Researcher: The target is a DUF5659 domain-containing protein from Candidatus Kaiserbacteria: MGRRDKDTDMTDKTNGNHDIFRTSDLPLAAYLDIAGVPLYQVVHEGNGHGVFEFVDEPGREELVKGWYSGQDPIPSAQAFWQQVRLMKRRLEVEIANTKRT

The starting binder is a nanobody: QVQLVESGGGLVQAGGSLRLSCAASGSLSGLIGMGWYRQAPGKQRELVAAIFSKGRTIYADSVKGRFTLSRDNAKNTVYLQMNSLKPEDTAVYYCNVDKLPDYWGQGTQVTVSS

In silico complex, binder last:
């Protein structure tokens, strides 16, 4: 659909730094998710360490800068807290999936 | 395990100030954030303010401009400076350490008289 409208897709052959933005900062991931950056996957890298991988799009860098330098999120604090809880649940599922063995 | 020590609540007249503190000890690996929630009798608990592990803060609309949340990373302590207090701020205030799993303080009463 429209979110894949550029040459980013043609350059990404790996989950690396080219077409994927990775962060272990769960509140930032919740912010990016609300802002509409597509969440590609949640990865558990061992020892409870989770990484949120997003399809990198124009504007993502500015959102990250805005998150760390901005004073208030656009959504209400209550709604944002709910989003943080949902992101925690996503990570918990991935932790459980990798620990089944 | 995480232990929380809350302090700073009490009775204050409208327009006054209080400062809450919450010191966390124990394992904070995987910390998402620390903050304050409040619950008035007969109401749902609501987020007041949170500071996330990388330093971003958020505030409920009802307290923006009046409350300031800060953290002393060396002491793993968060402080809530509450200025221009109103009777509507009367509630039990709970410290929260957000991680997997969450930890909560026992609560401290804040009462704002008119």
């Amino acid at each position: 659909m429209g979110r894949r409208d550029k040459d980013t897709d043609m350059t990404d052959k790996t989950n690396g730094n080219h077409d994927i933005f990775r962060t272990s900062d769960l509140p930032l991931a919740a912010y990016l998710d609300i802002a509409g950056v597509p969440l590609y996957q949640v990865v558990h890298e061992g020892n409870g360490h989770g990484v949120f991988e997003f399809v990198d799009e124009p504007g993502r860098e500015e959102l990250v800068k805005g998150w760390y330098s901005g004073q208030d999120p656009i959504p209400s604090a209550q709604a944002f807290w709910q989003q943080v809880r949902l992101m925690k649940r996503r990570l918990e599922v991935e932790i459980a999936n990798t620990k089944r063995t | 395990q995480v232990q929380l020590v809350e302090s700073g609540g009490g009775l204050v007249q409208a327009g006054g100030s209080l400062r809450l503190s919450c010191a966390a000890s124990g394992s904070l690996s995987g910390l998402i954030g620390m903050g304050w929630y409040r619950q008035a009798p007969g109401k749902q608990r609501e987020l007041v303010a949170a500071i996330f592990s990388k330093g971003r803060t958020i505030y409920a609309d009802s307290v923006k401009g009046r409350f300031t949340l800060s953290r002393d990373n060396a002491k793993n302590t968060v402080y809530l400076q509450m200025n221009s207090l109103k009777p509507e701020d009367t509630a039990v205030y709970y410290c929260n350490v957000d991680k997997l799993p969450d930890y909560w303080g026992q609560g401290t009463q804040v009462t704002v008289s008119s």

How does it sit?

Modeller: Structures and binding effects here are all predictions, and experiments might disagree. Numbering is sequential along each chain, without an antibody scheme.

The nanobody meets a mostly helical surface. In CDR1, I32 rests against target L26, P27 and K88. In CDR2, F52 lies against target P27, W67, F80 and V84, while R56 hydrogen-bonds to the backbone of target W67 and D72. Framework Y37 hydrogen-bonds to target W81. In CDR3, D98 and D102 form salt bridges with target K88, and L100 touches target K88, L91 and E92.

Researcher: Does R56->Y + Y59->G sacrifice binding strength?

Modeller: Yes, predicted strength falls sharply, and no reliable pose emerges. Tyrosine probably cannot reproduce arginine's hydrogen bonds to the target backbone. Binder Y59 only grazes target A77, though glycine could loosen CDR2. The starting design remains the reference, our best so far.

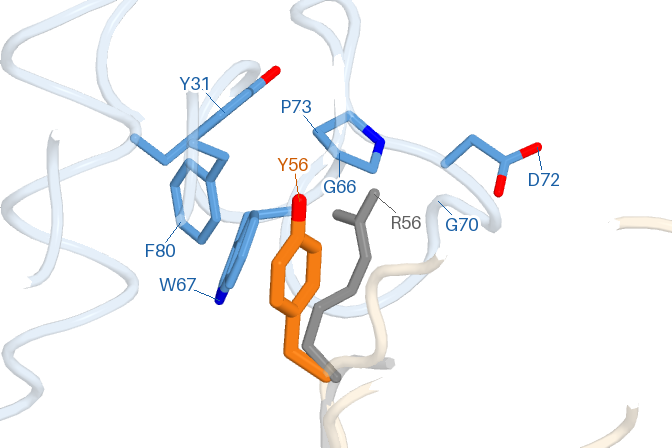
R56->Y laid onto the earlier pose near target W67, G70 and D72, with the old side chain gray, the new one orange and target residues blue. These views use one predicted model apiece and draw its polar contacts as dashes; the text goes by what most predictions agree on, which may be fewer bonds.

Researcher: Would I58->L + D98->N + K99->R be worth keeping?

Modeller: No, predicted binding declines steeply, with no dependable pose. Asparagine lacks the charge that pairs with target K88, and leucine changes the shape offered to target A77 and F80. Binder K99 bonds through its backbone, which arginine could also do. Any of them might contribute.

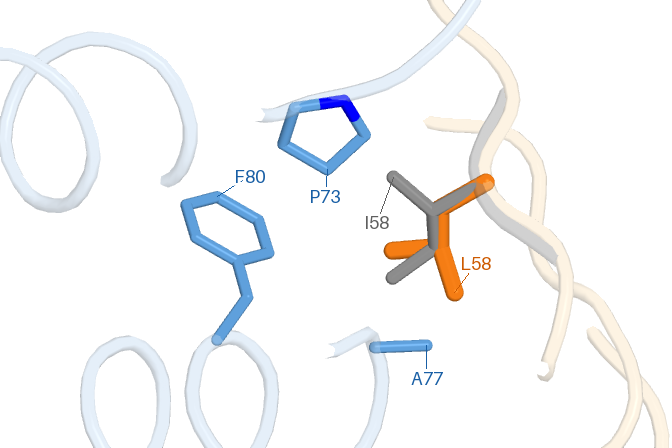
I58->L laid onto the earlier pose beside target A77 and F80.

Researcher: Does I32->M + R56->E reduce binding?

Modeller: Yes, predicted binding drops heavily, and the placement is uncertain. Glutamate cannot donate arginine's hydrogen bonds, while methionine replaces a compact, branched contact with target L26, P27 and K88 with a flexible one.

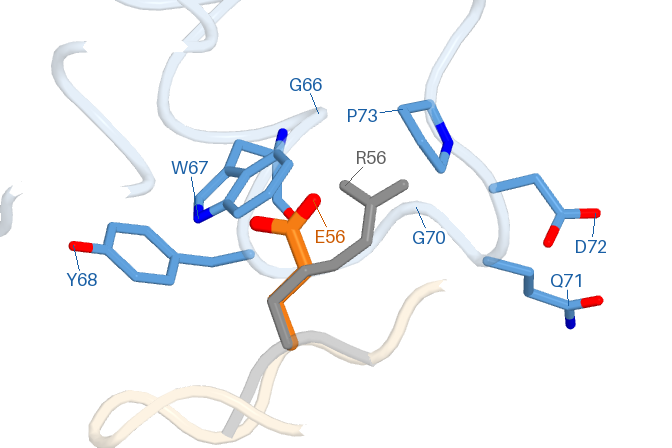
R56->E laid onto the earlier pose near target W67, G70 and D72.

Researcher: Is F52->W + R56->L + D102->F a neutral change?

Modeller: No, it is predicted to be very detrimental, leaving no trustworthy pose. Leucine cannot bond to the target backbone, phenylalanine cannot form the salt bridge to target K88, and tryptophan may crowd the hydrophobic patch under binder F52.

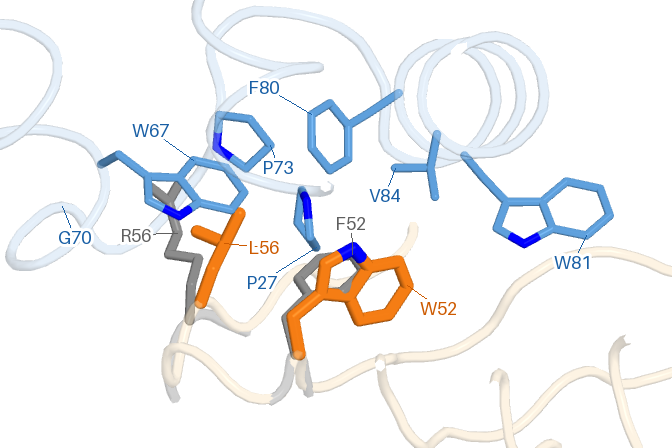
R56->L and F52->W laid onto the earlier pose near target P27, W67 and F80.

Researcher: Does K54->R + Y59->H cost binding strength?

Modeller: No, predicted strength improves, and this becomes the reference. Binder R54 lies against target Y68 as lysine does, and H59 still only brushes target A77. Elsewhere, binder F52 and D98 gain contact with target W81. Slightly better seating may explain the gain, but the contacts don't show which substitution causes it.

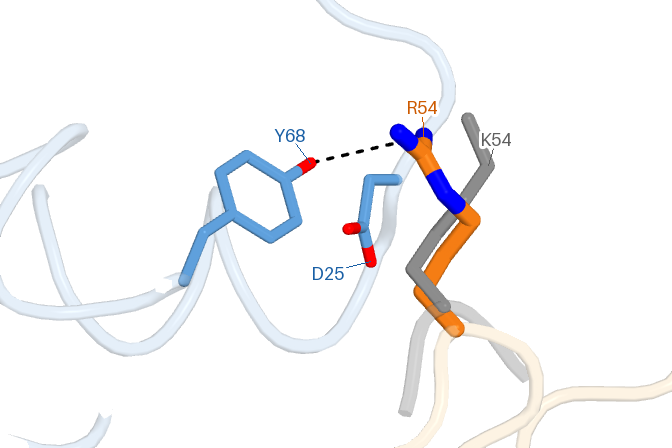
K54->R beside target D25 and Y68.

Researcher: If R56->G + H59->I were adopted, would it be worth keeping?

Modeller: No, predicted binding is far weaker and the pose unresolved. Glycine removes a side chain that bonds to the target backbone and, in this reference, lies along target W67, G70 and I74. That seems more consequential than changing the peripheral residue 59.

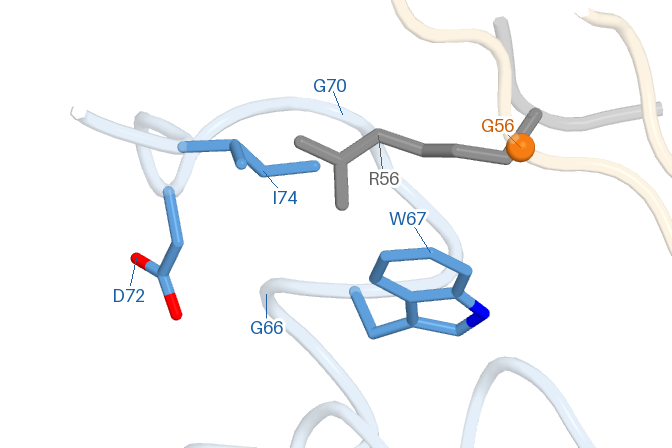
R56->G laid onto the earlier pose near target W67, D72 and I74.

Researcher: Does R56->W + L100->I reduce binding?

Modeller: Yes, predicted binding is lower. Tryptophan covers target W67, G70 and I74 but makes neither backbone hydrogen bond. Binder I100 keeps leucine's contacts and adds target I95, and binder D98 gains a salt bridge to target R85. However, binder L47, F52 and D98 lose their contacts with target A77, W67 and W81, respectively. Bulk at 56 apparently cannot replace the polar bonds.

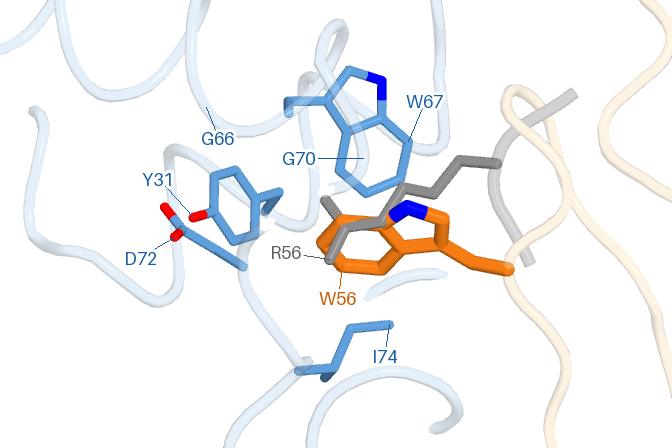
R56->W near target W67, G70, D72 and I74.

Researcher: Is R54->Y + R56->H neutral for binding?

Modeller: No, it is predicted to be detrimental. Binder Y54 contacts target D25 instead of Y68. The shorter H56 keeps only target W67, losing the hydrogen bonds and its reach to the target loop at G70 and I74.

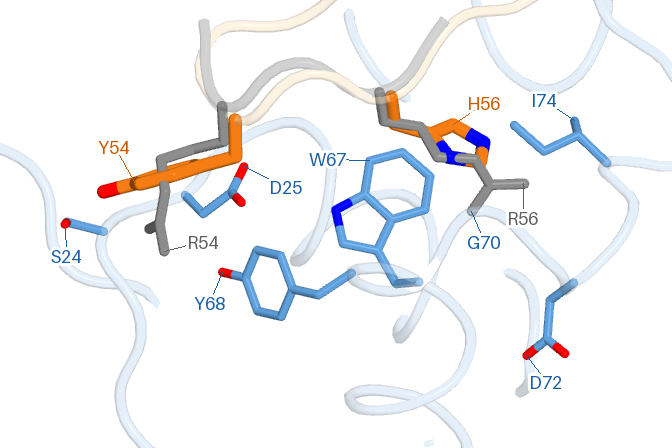
R56->H and R54->Y near target D25, W67 and Y68.

Researcher: Does H59->T + D98->E + L100->I sacrifice strength?

Modeller: No, predicted strength rises, making this the reference. Binder E98 keeps its contact with target W81 and bridges to both target R85 and K88, plausibly because glutamate is one carbon longer. Binder T59 and I100 make much the same contacts as their predecessors. The extra salt bridge is a likely contributor, though the glutamate is not tested alone.

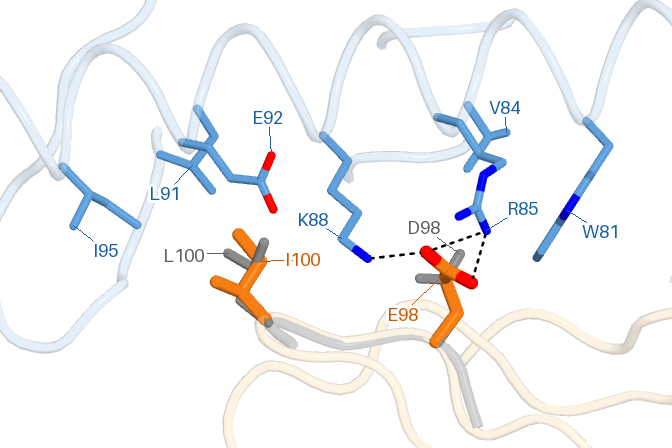
L100->I and D98->E near target W81, R85, K88 and L91.

Researcher: Would N96->I + D102->E be worth adopting?

Modeller: Yes, predicted binding improves, and the reference takes both. Binder E102 pairs with target R85 as well as K88, so the longer acid again appears to suit these basic neighbours. In CDR3, N96 only skims target W81 and I96 has no consistent target contact, so any effect there may be indirect.

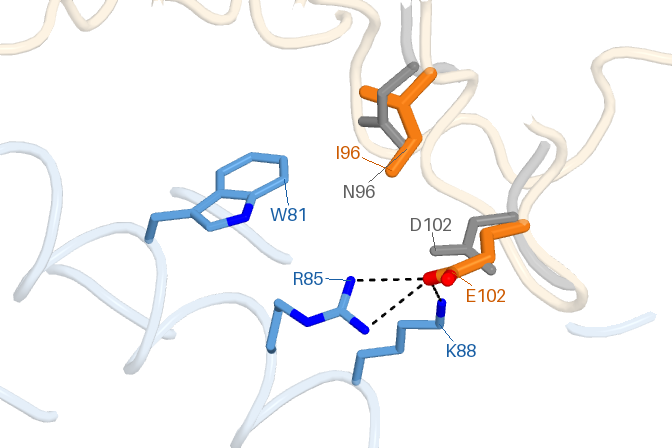
D102->E and N96->I near target W81, R85 and K88.

Researcher: Does F52->S + R56->W + I58->L weaken binding?

Modeller: Yes, greatly in the prediction, with no reliable pose. Serine removes the ring that covers target P27, W67, F80, W81 and V84. Tryptophan replaces the hydrogen-bonding arginine, and leucine reshapes the neighbouring hydrophobic contact. Together they probably dismantle much of CDR2's hold.

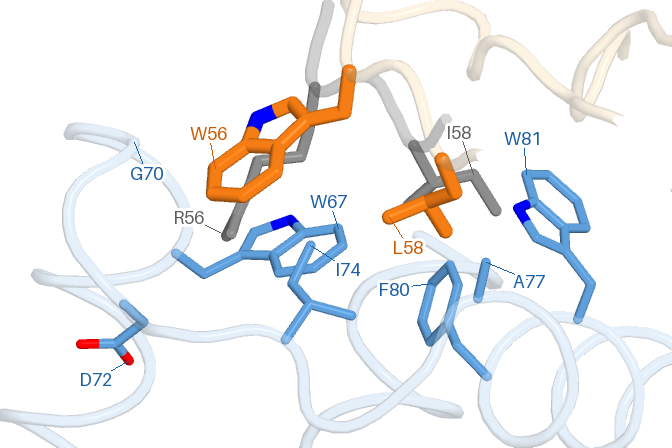
R56->W and I58->L near target W67, I74, A77 and F80.

Researcher: Is F52->I + R54->L + E102->K a neutral change?

Modeller: No, it is expected to be severely detrimental, and no convincing pose forms. Lysine would put a positive charge beside target R85 and K88. Isoleucine lacks phenylalanine's flat ring, and leucine shortens the side chain facing target Y68. Their shares cannot be separated.

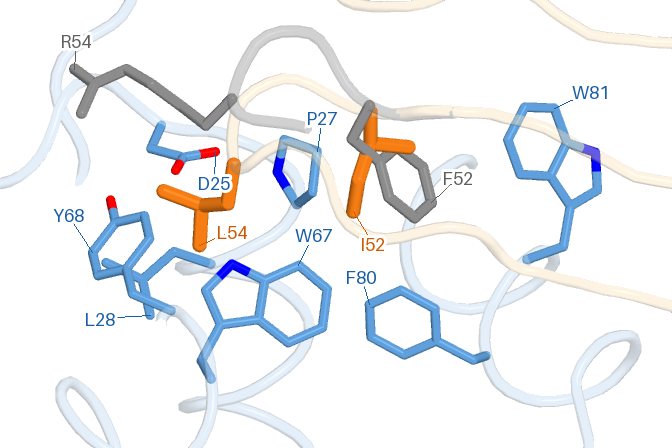
F52->I and R54->L laid onto the earlier pose near target P27, W67, Y68 and F80.

Researcher: Does R54->Y + I100->L give up binding strength?

Modeller: Yes, a great deal in the prediction, and the pose shifts. Binder Y54 leaves target Y68 and only grazes Q82. Binder L100 meets target W81 instead of K88, L91, E92 and I95, and binder E98 no longer lies against K88. Earlier references accommodate L100, so tyrosine is the likelier cause, though that is an inference.

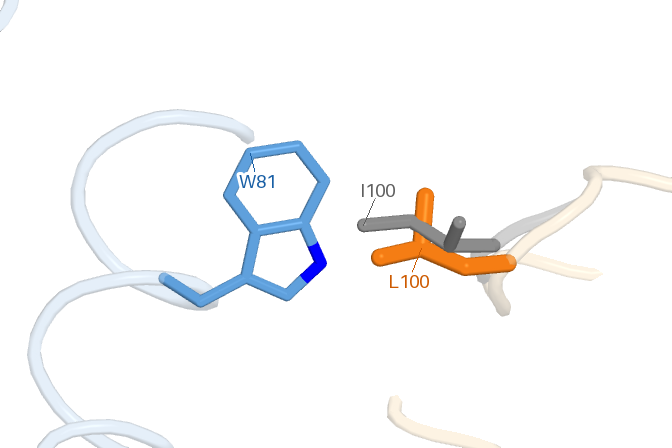
I100->L beside target W81, with the old binder laid onto the new pose.

Researcher: Would I32->L + I58->M be worth keeping?

Modeller: No, predicted binding declines substantially. Binder L32 retains target L26 but loses P27 and K88, whereas M58 keeps isoleucine's contacts with target I74, A77, F80 and W81. This suggests that shape matters at 32, although methionine could also fit less well at 58.

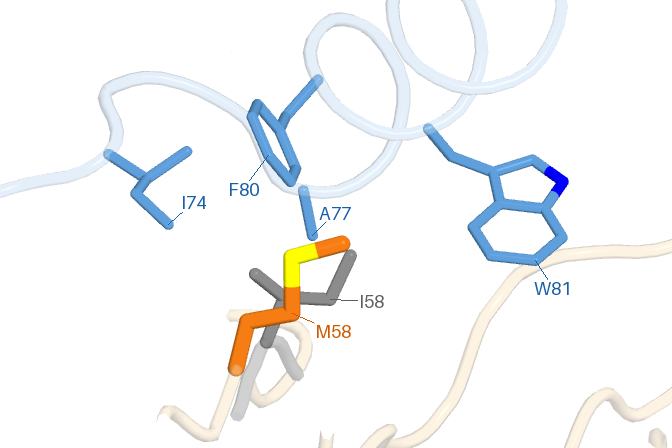
I58->M beside target I74, A77, F80 and W81.

Researcher: Does R56->I + E98->N reduce binding?

Modeller: Yes, the predicted reduction is large. Binder I56 touches only target W67, without hydrogen bonds. Neutral N98 hydrogen-bonds to target K88 but gives up glutamate's salt bridges. Binder F52 also loses target W67, and binder E102 loses its bridge to R85, so both loops appear to loosen.

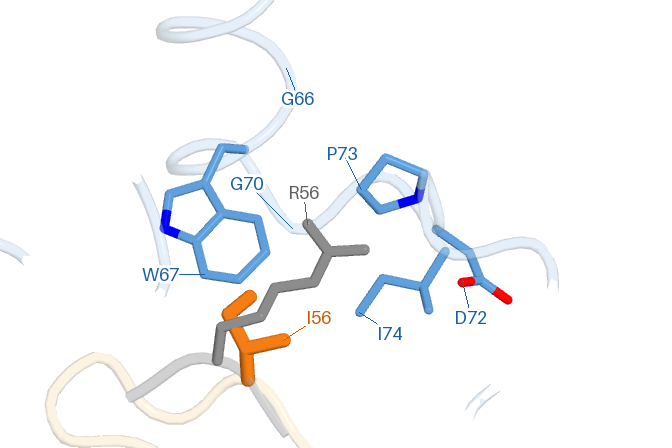
R56->I near target W67, G70, D72 and I74.

Researcher: Is K99->H + E102->Y neutral?

Modeller: No, predicted binding is much poorer, with no settled pose. Tyrosine removes a charge paired with target R85 and K88. Histidine could in principle keep the backbone bond from binder 99 to K88, so its part is unclear.

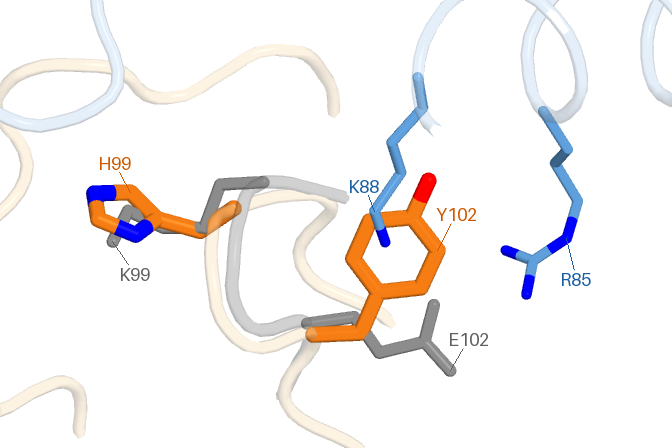
E102->Y and K99->H laid onto the earlier pose near target R85 and K88.

Researcher: Does A50->S + K99->R sacrifice strength?

Modeller: Yes, predicted strength drops sharply, and the placement is unreliable. Binder A50, in CDR2, sits against target W81, where a hydroxyl might be awkward. Arginine preserves lysine's charge and backbone, so the contacts don't fully explain so large a loss.

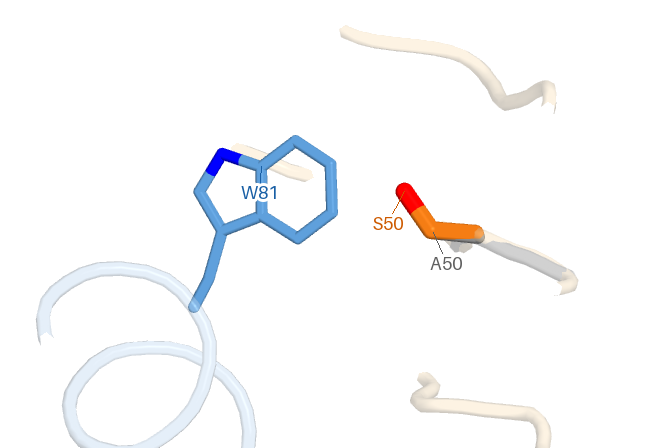
A50->S laid onto the earlier pose beside target W81.

Researcher: If I32->M + I100->N were adopted, would binding benefit?

Modeller: No, predicted binding falls a long way. Like leucine there, binder M32 keeps only target L26. Binder N100 hydrogen-bonds to target E92 but abandons the packing along that helix. Binder E98 also stops lying against target K88, and binder E102 loses its salt bridge to it. The new hydrogen bond seems poor compensation.

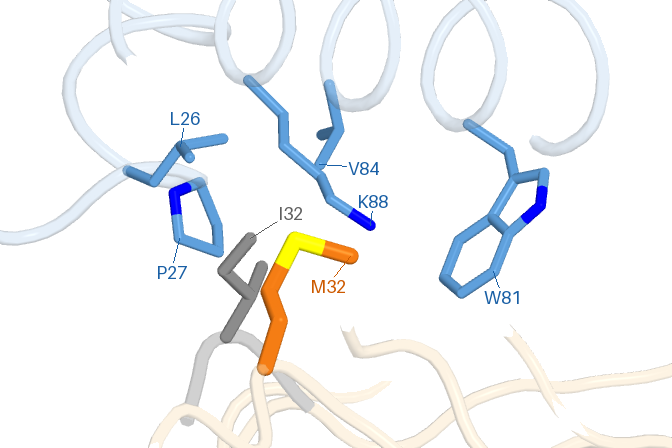
I32->M near target L26, P27 and K88.

Researcher: Which design comes out best?

Modeller: The reference carrying K54->R + Y59->T + N96->I + D98->E + L100->I + D102->E. Its predicted binding is far better than the start's, with a confidently modelled interface: QVQLVESGGGLVQAGGSLRLSCAASGSLSGLIGMGWYRQAPGKQRELVAAIFSRGRTITADSVKGRFTLSRDNAKNTVYLQMNSLKPEDTAVYYCIVEKIPEYWGQGTQVTVSS

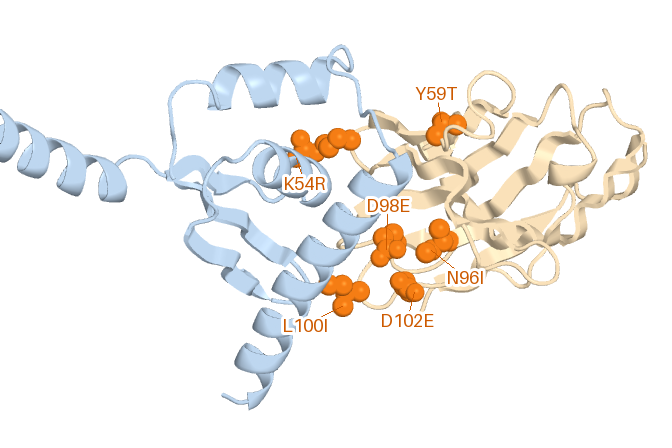
The whole final complex, with the target pale blue, the binder pale orange and side chains that differ from the start as orange spheres.

Researcher: What does this target want from a binder?

Modeller: Every step combines substitutions, so individual preferences are inferred. The predictions favor arginine at binder 56, donating hydrogen bonds to the backbone of target W67 and D72; every variant replacing it fares worse. They favor glutamates at 98 and 102, long enough to reach both target R85 and K88.

They also favor close hydrophobic packing: binder F52 and I58 around target F80 and W81, with Y37, L47 and A50 also against W81. Binder I32 suits target L26 and P27, and isoleucine or leucine at 100 suits the helix around target L91. Arginine or lysine at 54 suits target Y68. Binder K99 is best left alone, for reasons the contacts leave unclear, while 59 accepts tyrosine, histidine or threonine.

The predictions argue against removing or reversing the CDR3 negative charges, putting tyrosine at 54 or a polar residue at 100, and assuming that similar hydrophobic side chains are interchangeable at 32, 52 and 58.